Scientist: The target is bacterial chlorite dismutase: MVSKNHPLAQLFRNLVERAFVISLRWDDPQVVDYLSDLLLKFVHMRELYKLRDLRGRPLEEVADMLYYADVRLGAQSFYQEREVHRHIGDYTLFWTGVYPEALPRLRAHTRKDHLIDYVKQGKQSYYIVSLFDIGEWRDEAPLFRKLSEHFEVCMQGLYNVRQQWERMAAESFRRFRSEIERDLW

The starting design is a nanobody, numbered sequentially along its chain: EVQLVESGGGLVQPGGSLRLSCAASGRISSIRTMAWYRQAPGKGRELVAGINRNDALMYADSVKGRFTISRDNAKNTLYLQMNSLRPEDTAVYYCVAFTLERSSSSGGLGLYYVYWGQGTLVTVSS

A model of the two together, with the target as the first chain:
Amino acid sequence: MVSKNHPLAQLFRNLVERAFVISLRWDDPQVVDYLSDLLLKFVHMRELYKLRDLRGRPLEEVADMLYYADVRLGAQSFYQEREVHRHIGDYTLFWTGVYPEALPRLRAHTRKDHLIDYVKQGKQSYYIVSLFDIGEWRDEAPLFRKLSEHFEVCMQGLYNVRQQWERMAAESFRRFRSEIERDLW
Amino acid sequence: EVQLVESGGGLVQPGGSLRLSCAASGRISSIRTMAWYRQAPGKGRELVAGINRNDALMYADSVKGRFTISRDNAKNTLYLQMNSLRPEDTAVYYCVAFTLERSSSSGGLGLYYVYWGQGTLVTVSS
Repeated sequence: MVSKNHPLAQLFRNLVERAFVISLRWDDPQVVDYLSDLLLKFVHMRELYKLRDLRGRPLEEVADMLYYADVRLGAQSFYQEREVHRHIGDYTLFWTGVYPEALPRLRAHTRKDHLIDYVKQGKQSYYIVSLFDIGEWRDEAPLFRKLSEHFEVCMQGLYNVRQQWERMAAESFRRFRSEIERDLW
Repeated sequence: EVQLVESGGGLVQPGGSLRLSCAASGRISSIRTMAWYRQAPGKGRELVAGINRNDALMYADSVKGRFTISRDNAKNTLYLQMNSLRPEDTAVYYCVAFTLERSSSSGGLGLYYVYWGQGTLVTVSS
């Protein structure tokens, strides 16, 4: 879990507000909060590979996340089932929105994900999360419905955030890009 | 490619009981989780109860102790036993299946789908 005091927390909050509230004219505090946290969560890439198989190896493709949740991990609880889908939604939204230049590598014909439409899968996974509208999850179910229904708008807003972050020539962006290129190039 | 047909709805007095059934057909081996949702007049659809492939159960707080979800794998049928019914339980009840399906268009990879039944009306009134 990344602290609210992280140096990038205020930066991402400001960039997300600018991209969504001002440029896209979508003033939704829950969406702004979630996407700001998503950027902060994934800036160091460890959380992209949070899901692991039984041998501790990171799951690096959506195909593996779906397979592992169903066959290997055996979703033992509704909490696990919901959380795998939330992660798939976050993972697909991050790549399609923030850094779409990675998609040809992530979906290369030699990888299992070449057969997976990340946008369609992300929308479906967030929709499934929104259907878990019980107990502690009741209050956030509408948020995930909106993320599902407006997935493409979220992609555009996150790309706008990335473009502004890149234009600032920030050290944080250069480190971020270097990590991605080291892992995928 | 999963079809769901609900039955067992009807009119019942407060304090009464009903048992809803949901018959599943098609690619039933792909079903991972089944659930009951309901939609009261003028309200949004809400989760009532769910059961996954490992028999983990969940219930909305409003129905705990009164409703029981179960399934009969031999008949491919999901049940909702509703006891101590109240007027606020009046709603259209929907069966839902969450599936993981492989197809030639996915190159044999499993993808998740959500299928809804048409619903069955439950009315609780004196």

How does it sit?

Colleague: The structures and binding effects are all computed, so treat them as plausible estimates rather than measurements. The binder's T33 in CDR1, with N52 and M58 in CDR2, gathers around target F78, while its R32 and R53 form salt bridges to target D70. In CDR3, F98, Y112 and V114 cover a largely hydrophobic patch including target I128 and L131, and L109 reaches target L115. Framework residues Y37 and W116 also meet target L131.

Scientist: What does Y to R at position 59 of the binder do?

Colleague: Predicted binding is essentially unchanged. Either side chain at this CDR2 position only grazes target I134, so there is probably little to gain or lose. The starting design stays.

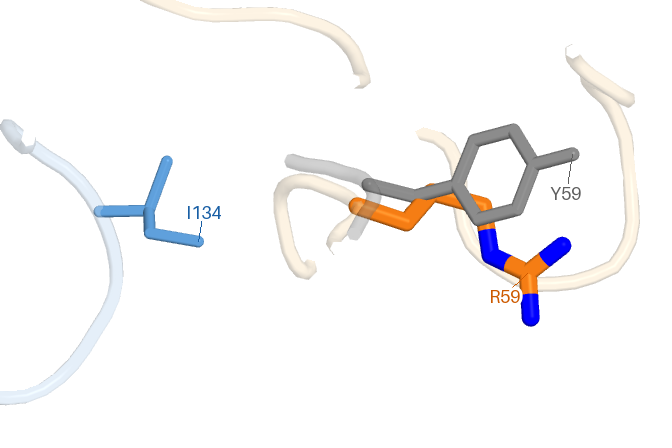
Y to R at position 59 near target I134, with the old side chain gray, the new one orange and the target blue. These views use one predicted model apiece and draw its polar contacts as dashes; a bond that most other predictions lack is treated as absent in the text.

Scientist: And G to A at position 50 with S to D at position 106?

Colleague: Computed binding stays about level, and neither is kept. Alanine's methyl group brings CDR2 into fuller contact with target F78, while position 106 in CDR3 still only brushes target L115.

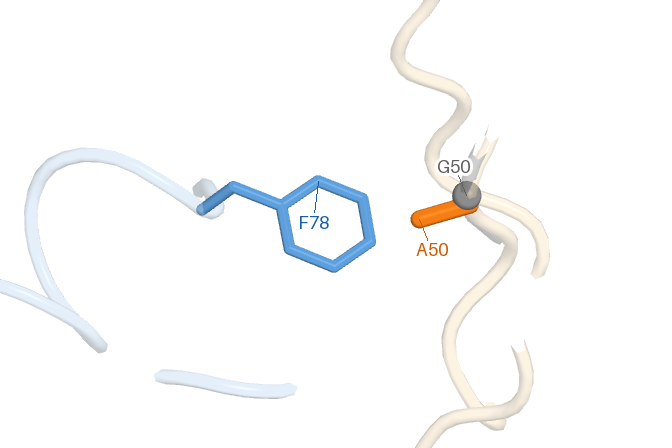
G to A at position 50, beside target F78.

Scientist: What about L to I at position 109?

Colleague: Predicted binding is improved, making this the best design so far. Both isomers lie against target A63, K112, L115 and I116. Binder F98 shifts from target F132 to I128, and binder E46 loses its salt bridge to target R138. Isoleucine's branching near the backbone may seat CDR3 better, though the contacts don't establish that.

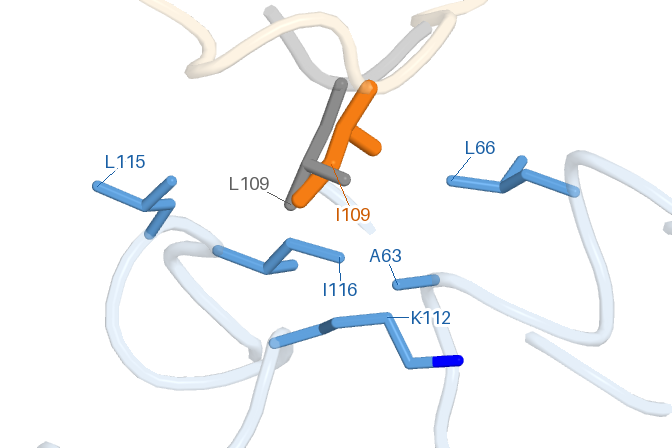
L to I at position 109, among target A63, K112, L115 and I116.

Scientist: On that background, G to R at position 108?

Colleague: Computed binding goes down, so glycine stays. It has no stable target contact, and arginine merely skims target K112, while binder F98 loses target I128. CDR3 may need glycine's flexibility here.

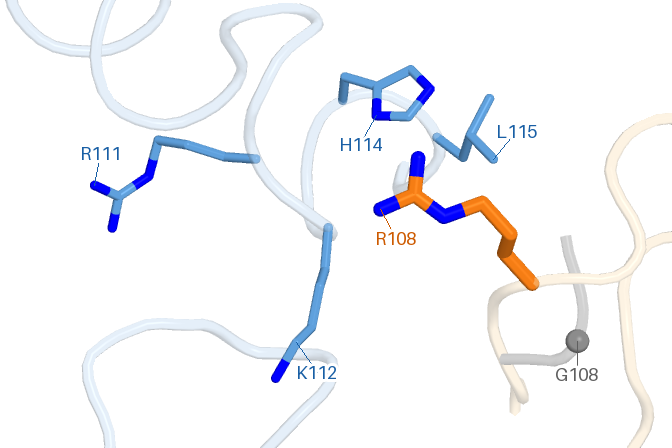
G to R at position 108, near target R111, K112 and L115.

Scientist: How about M to G at position 58 and I to Y at position 109?

Colleague: Predicted binding is reduced, and the mutant is dropped. Glycine gives up methionine's close contact with target F78, F132 and I134, and binder N52 also loses F78. Tyrosine keeps target A63 and K112 but loses L115 and I116. Either loss of hydrophobic contact could outweigh the gains elsewhere.

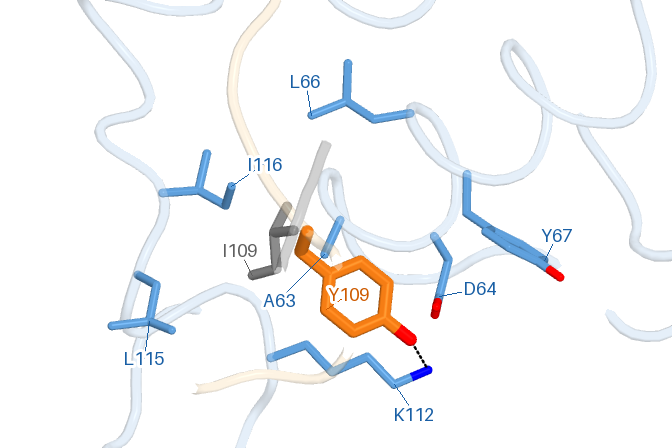
I to Y at position 109, with target A63, K112, L115 and I116.

Scientist: What happens with L to F at position 100 and G to K at position 110?

Colleague: Computed binding goes up, and both CDR3 mutations carry forward. Phenylalanine keeps leucine's contact with target D70 and also reaches target L66, a suitable nonpolar partner for the ring. Lysine, like glycine, hardly meets L66. That suggests the ring helps, but no mutant separates the two.

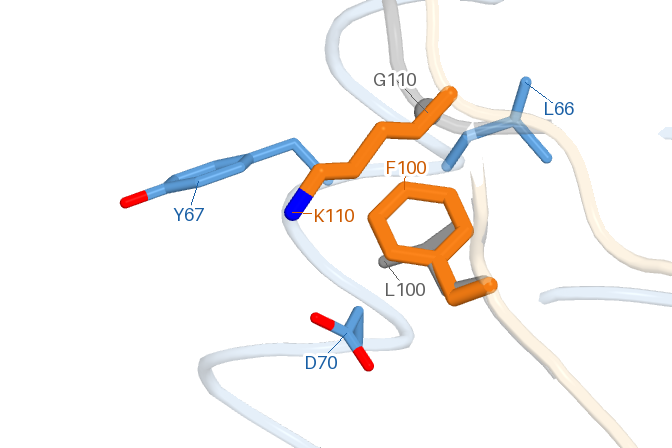
L to F at position 100 and G to K at position 110, near target L66, Y67 and D70.

Scientist: And T to Q at position 33 with Y to W at position 59?

Colleague: Predicted binding hardly moves, so neither is retained. Glutamine rests against target F78 as threonine does, and tryptophan remains at the fringe of target I134, again suggesting that position 59 contributes little.

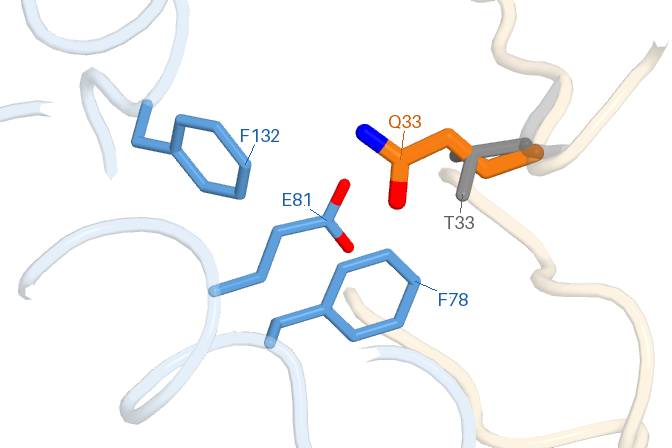
T to Q at position 33, with target F78, E81 and F132.

Scientist: What does V to Y at position 114 do?

Colleague: Computed binding goes down sharply. Valine nestles against target Y127, I128 and L131, whereas tyrosine keeps only Y127, and binder W116 loses its hydrogen bond to that residue. The ring is probably too large to sit snugly against this helix. Valine stays.

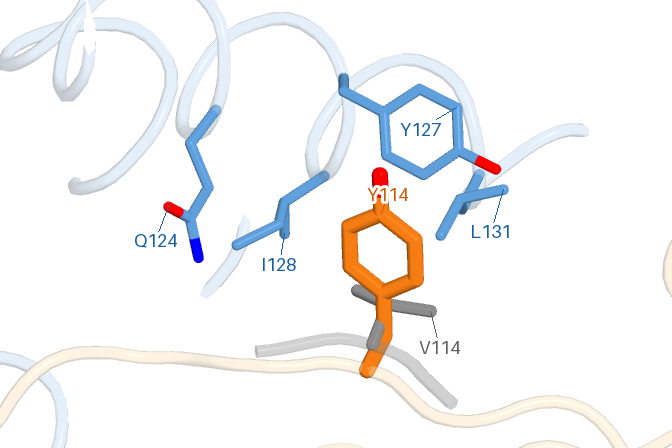
V to Y at position 114, beside target Y127, I128 and L131.

Scientist: Suppose we combine R to Y at position 53, M to T at position 58 and F to W at position 98?

Colleague: Predicted binding is greatly reduced, and none is kept. Tyrosine removes a positive charge near target D70, although arginine's contact there is by now faint. Threonine keeps target F78 and trades F132 for I134, while tryptophan adds target F132 to I128 and L131. These contacts don't explain so large a drop or single out a cause.

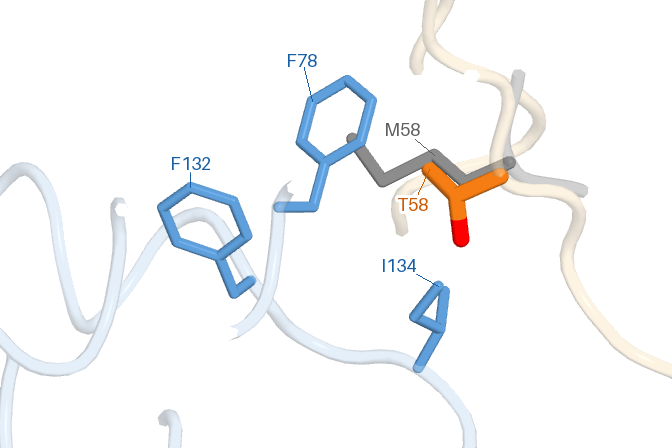
M to T at position 58, with target F78, F132 and I134.

Scientist: What about N to M at position 52 and G to Y at position 108?

Colleague: Computed binding goes down, so both are discarded. Methionine keeps target F78 and adds S77, and tyrosine only brushes target L115. However, binder A56 loses target F78, binder A60 loses target I134, and binder Y112 loses a hydrogen bond to the backbone of target D70. Either larger side chain might displace its loop.

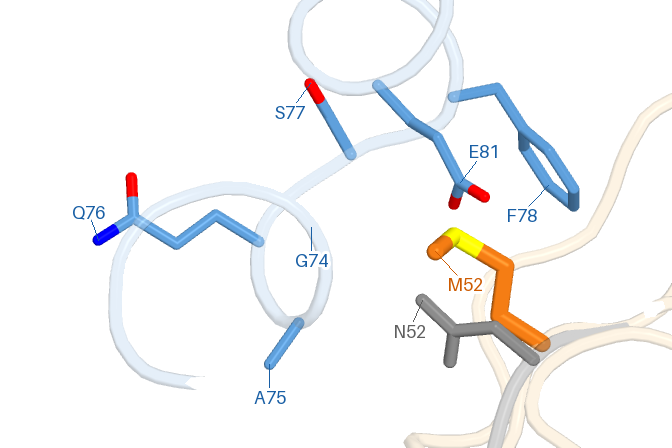
N to M at position 52, near target G74, S77 and F78.

Scientist: And N to V at position 52 alone?

Colleague: Predicted binding is much reduced, so asparagine stays. Valine still meets target F78, but binder A56 loses that ring and binder M58 loses target F132. Together with the methionine mutant, this suggests that a small polar side chain helps position CDR2 beside the target's loop.

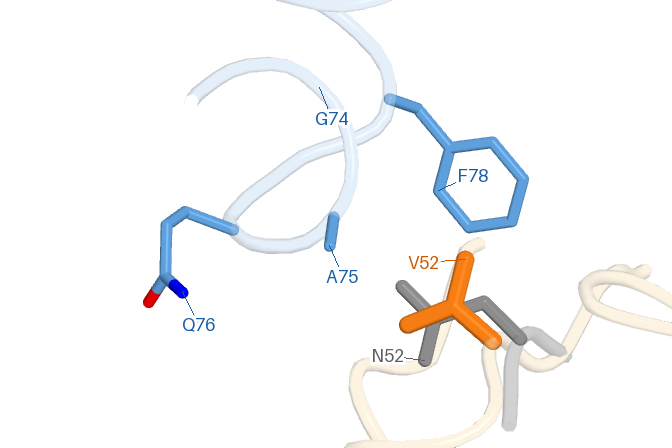
N to V at position 52, near target G74, A75, Q76 and F78.

Scientist: What comes of A to M at position 56, M to W at position 58 and Y to I at position 112?

Colleague: Computed binding goes down steeply, and the mutant is set aside. Beforehand, binder A56 and M58 touch target F78, while binder Y112 lies against target L66, A69 and H85 and hydrogen-bonds to target D70 and Q124. The mutant cannot be placed reliably, so its contacts are unknown. Crowding around F78 is one possibility.

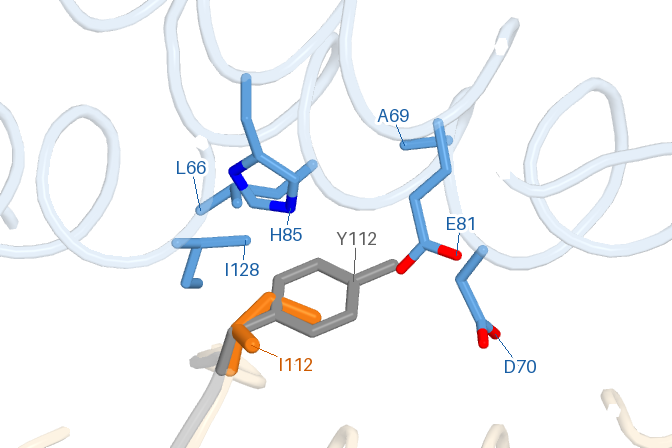
Y to I at position 112, with target L66, A69, D70 and H85.

Scientist: How does Y to L at position 112 fare?

Colleague: Predicted binding is about the same, and tyrosine stays. Leucine loses the hydrogen bond to target D70 but keeps target H85 and the bond from its own backbone to target Q124. It exchanges target L66 and A69 for close contact with Q124 and I128. Tyrosine's hydroxyl therefore seems dispensable.

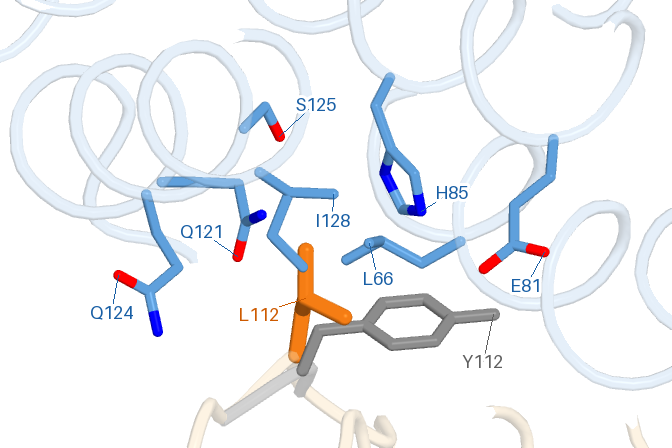
Y to L at position 112, among target L66, H85, Q124 and I128.

Scientist: And L to P at position 57?

Colleague: Computed binding holds roughly steady, and proline is not adopted. Both residues have only glancing contact with target F78. Binder T33 and A56 lose their contact with that ring, at no evident cost.

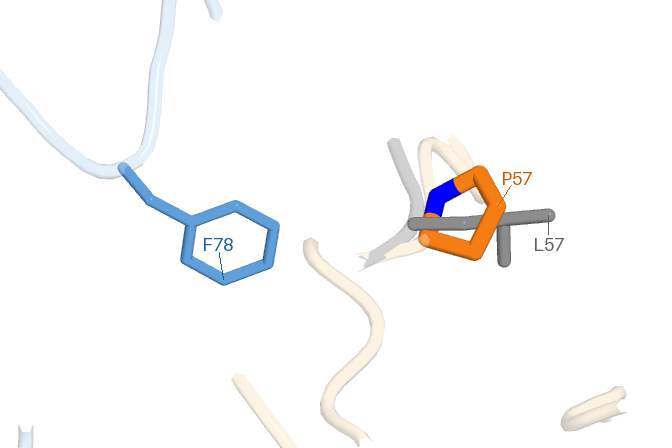
L to P at position 57, near target F78.

Scientist: What about A to D at position 56, M to I at position 58 and S to D at position 103?

Colleague: Predicted binding is improved, and this becomes the best design so far. Binder D56 keeps alanine's contact with target F78 and adds a hydrogen bond to its backbone, a natural role for a carboxylate. Binder I58 stays on F78 and trades target F132 for the equally nonpolar I134. In CDR3, D103 meets target L115, where serine has no lasting contact. The credit belongs to the combination.

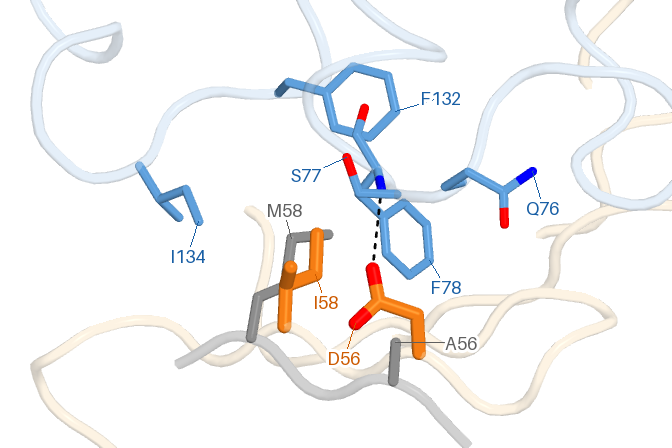
M to I at position 58 and A to D at position 56, with target F78, F132 and I134.

Scientist: From there, N to I at position 52 and N to V at position 54?

Colleague: Computed binding goes down a long way, so both asparagines stay. Isoleucine touches target S77 as well as F78, but valine loses asparagine's contact with target V71, and CDR3 contacts shift. The effects can't be separated, though the result fits the other hydrophobic replacements at position 52.

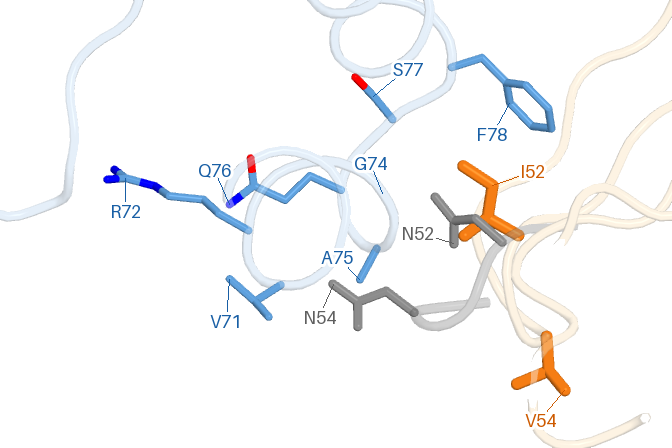
N to I at position 52 and N to V at position 54, near target V71, S77 and F78.

Scientist: And R to A at position 53 with I to L at position 109?

Colleague: Predicted binding is reduced, and neither is kept. Alanine loses arginine's faint contact with target D70, and leucine meets target L115 and I116 instead of L66 and Y67. Hydrogen bonds from binder T33 to target E81 and binder D56 to target F78 disappear. This fits the earlier preference for isoleucine, but the lost charge may matter too.

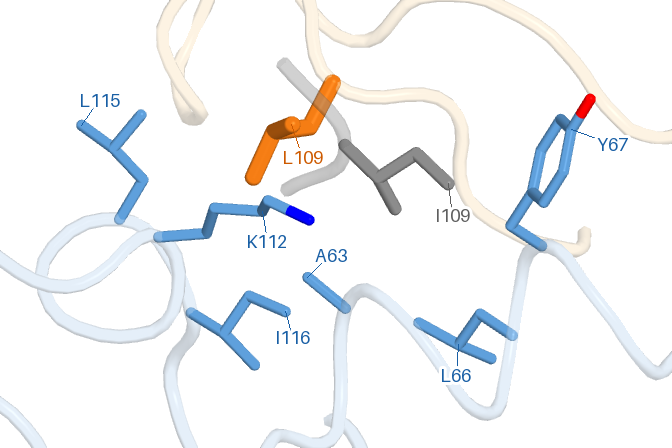
I to L at position 109, among target L66, Y67, L115 and I116.

Scientist: Which design comes out best overall?

Colleague: The one with D56, I58, F100, D103, I109 and K110. Its predicted binding is greatly improved over the start, and its interface is modelled with confidence: EVQLVESGGGLVQPGGSLRLSCAASGRISSIRTMAWYRQAPGKGRELVAGINRNDDLIYADSVKGRFTISRDNAKNTLYLQMNSLRPEDTAVYYCVAFTFERDSSSGGIKLYYVYWGQGTLVTVSS

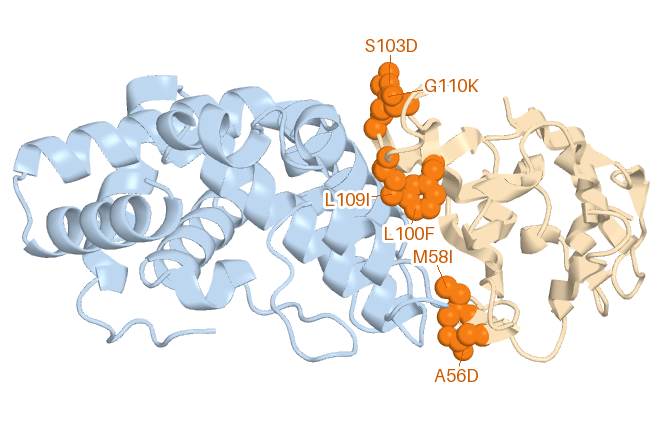
The final complex, with the target pale blue, the binder pale orange and side chains that differ from the start as orange spheres.

Scientist: So what does this target want from a binder?

Colleague: The predictions favor closely fitted hydrophobic contact edged with hydrogen bonds. Around target F78, that means binder T33, a small polar N52, and D56 with nonpolar I58, a pair supported only in combination with D103. Across target Y127, I128 and L131, it means a compact V114 among the binder's aromatic Y37, F98 and W116. Near target L66 and D70, they favor binder I109 and F100, the latter introduced with K110, while R32 supplies a salt bridge. Binder position 112 accepts tyrosine or leucine.

They argue against hydrophobic replacements at binder position 52, a bulky ring at 114 and large side chains at 108. Mutants lacking R53 also fare worse, though each carries other mutations. Changes at the peripheral positions 57 and 59 bring no predicted gain.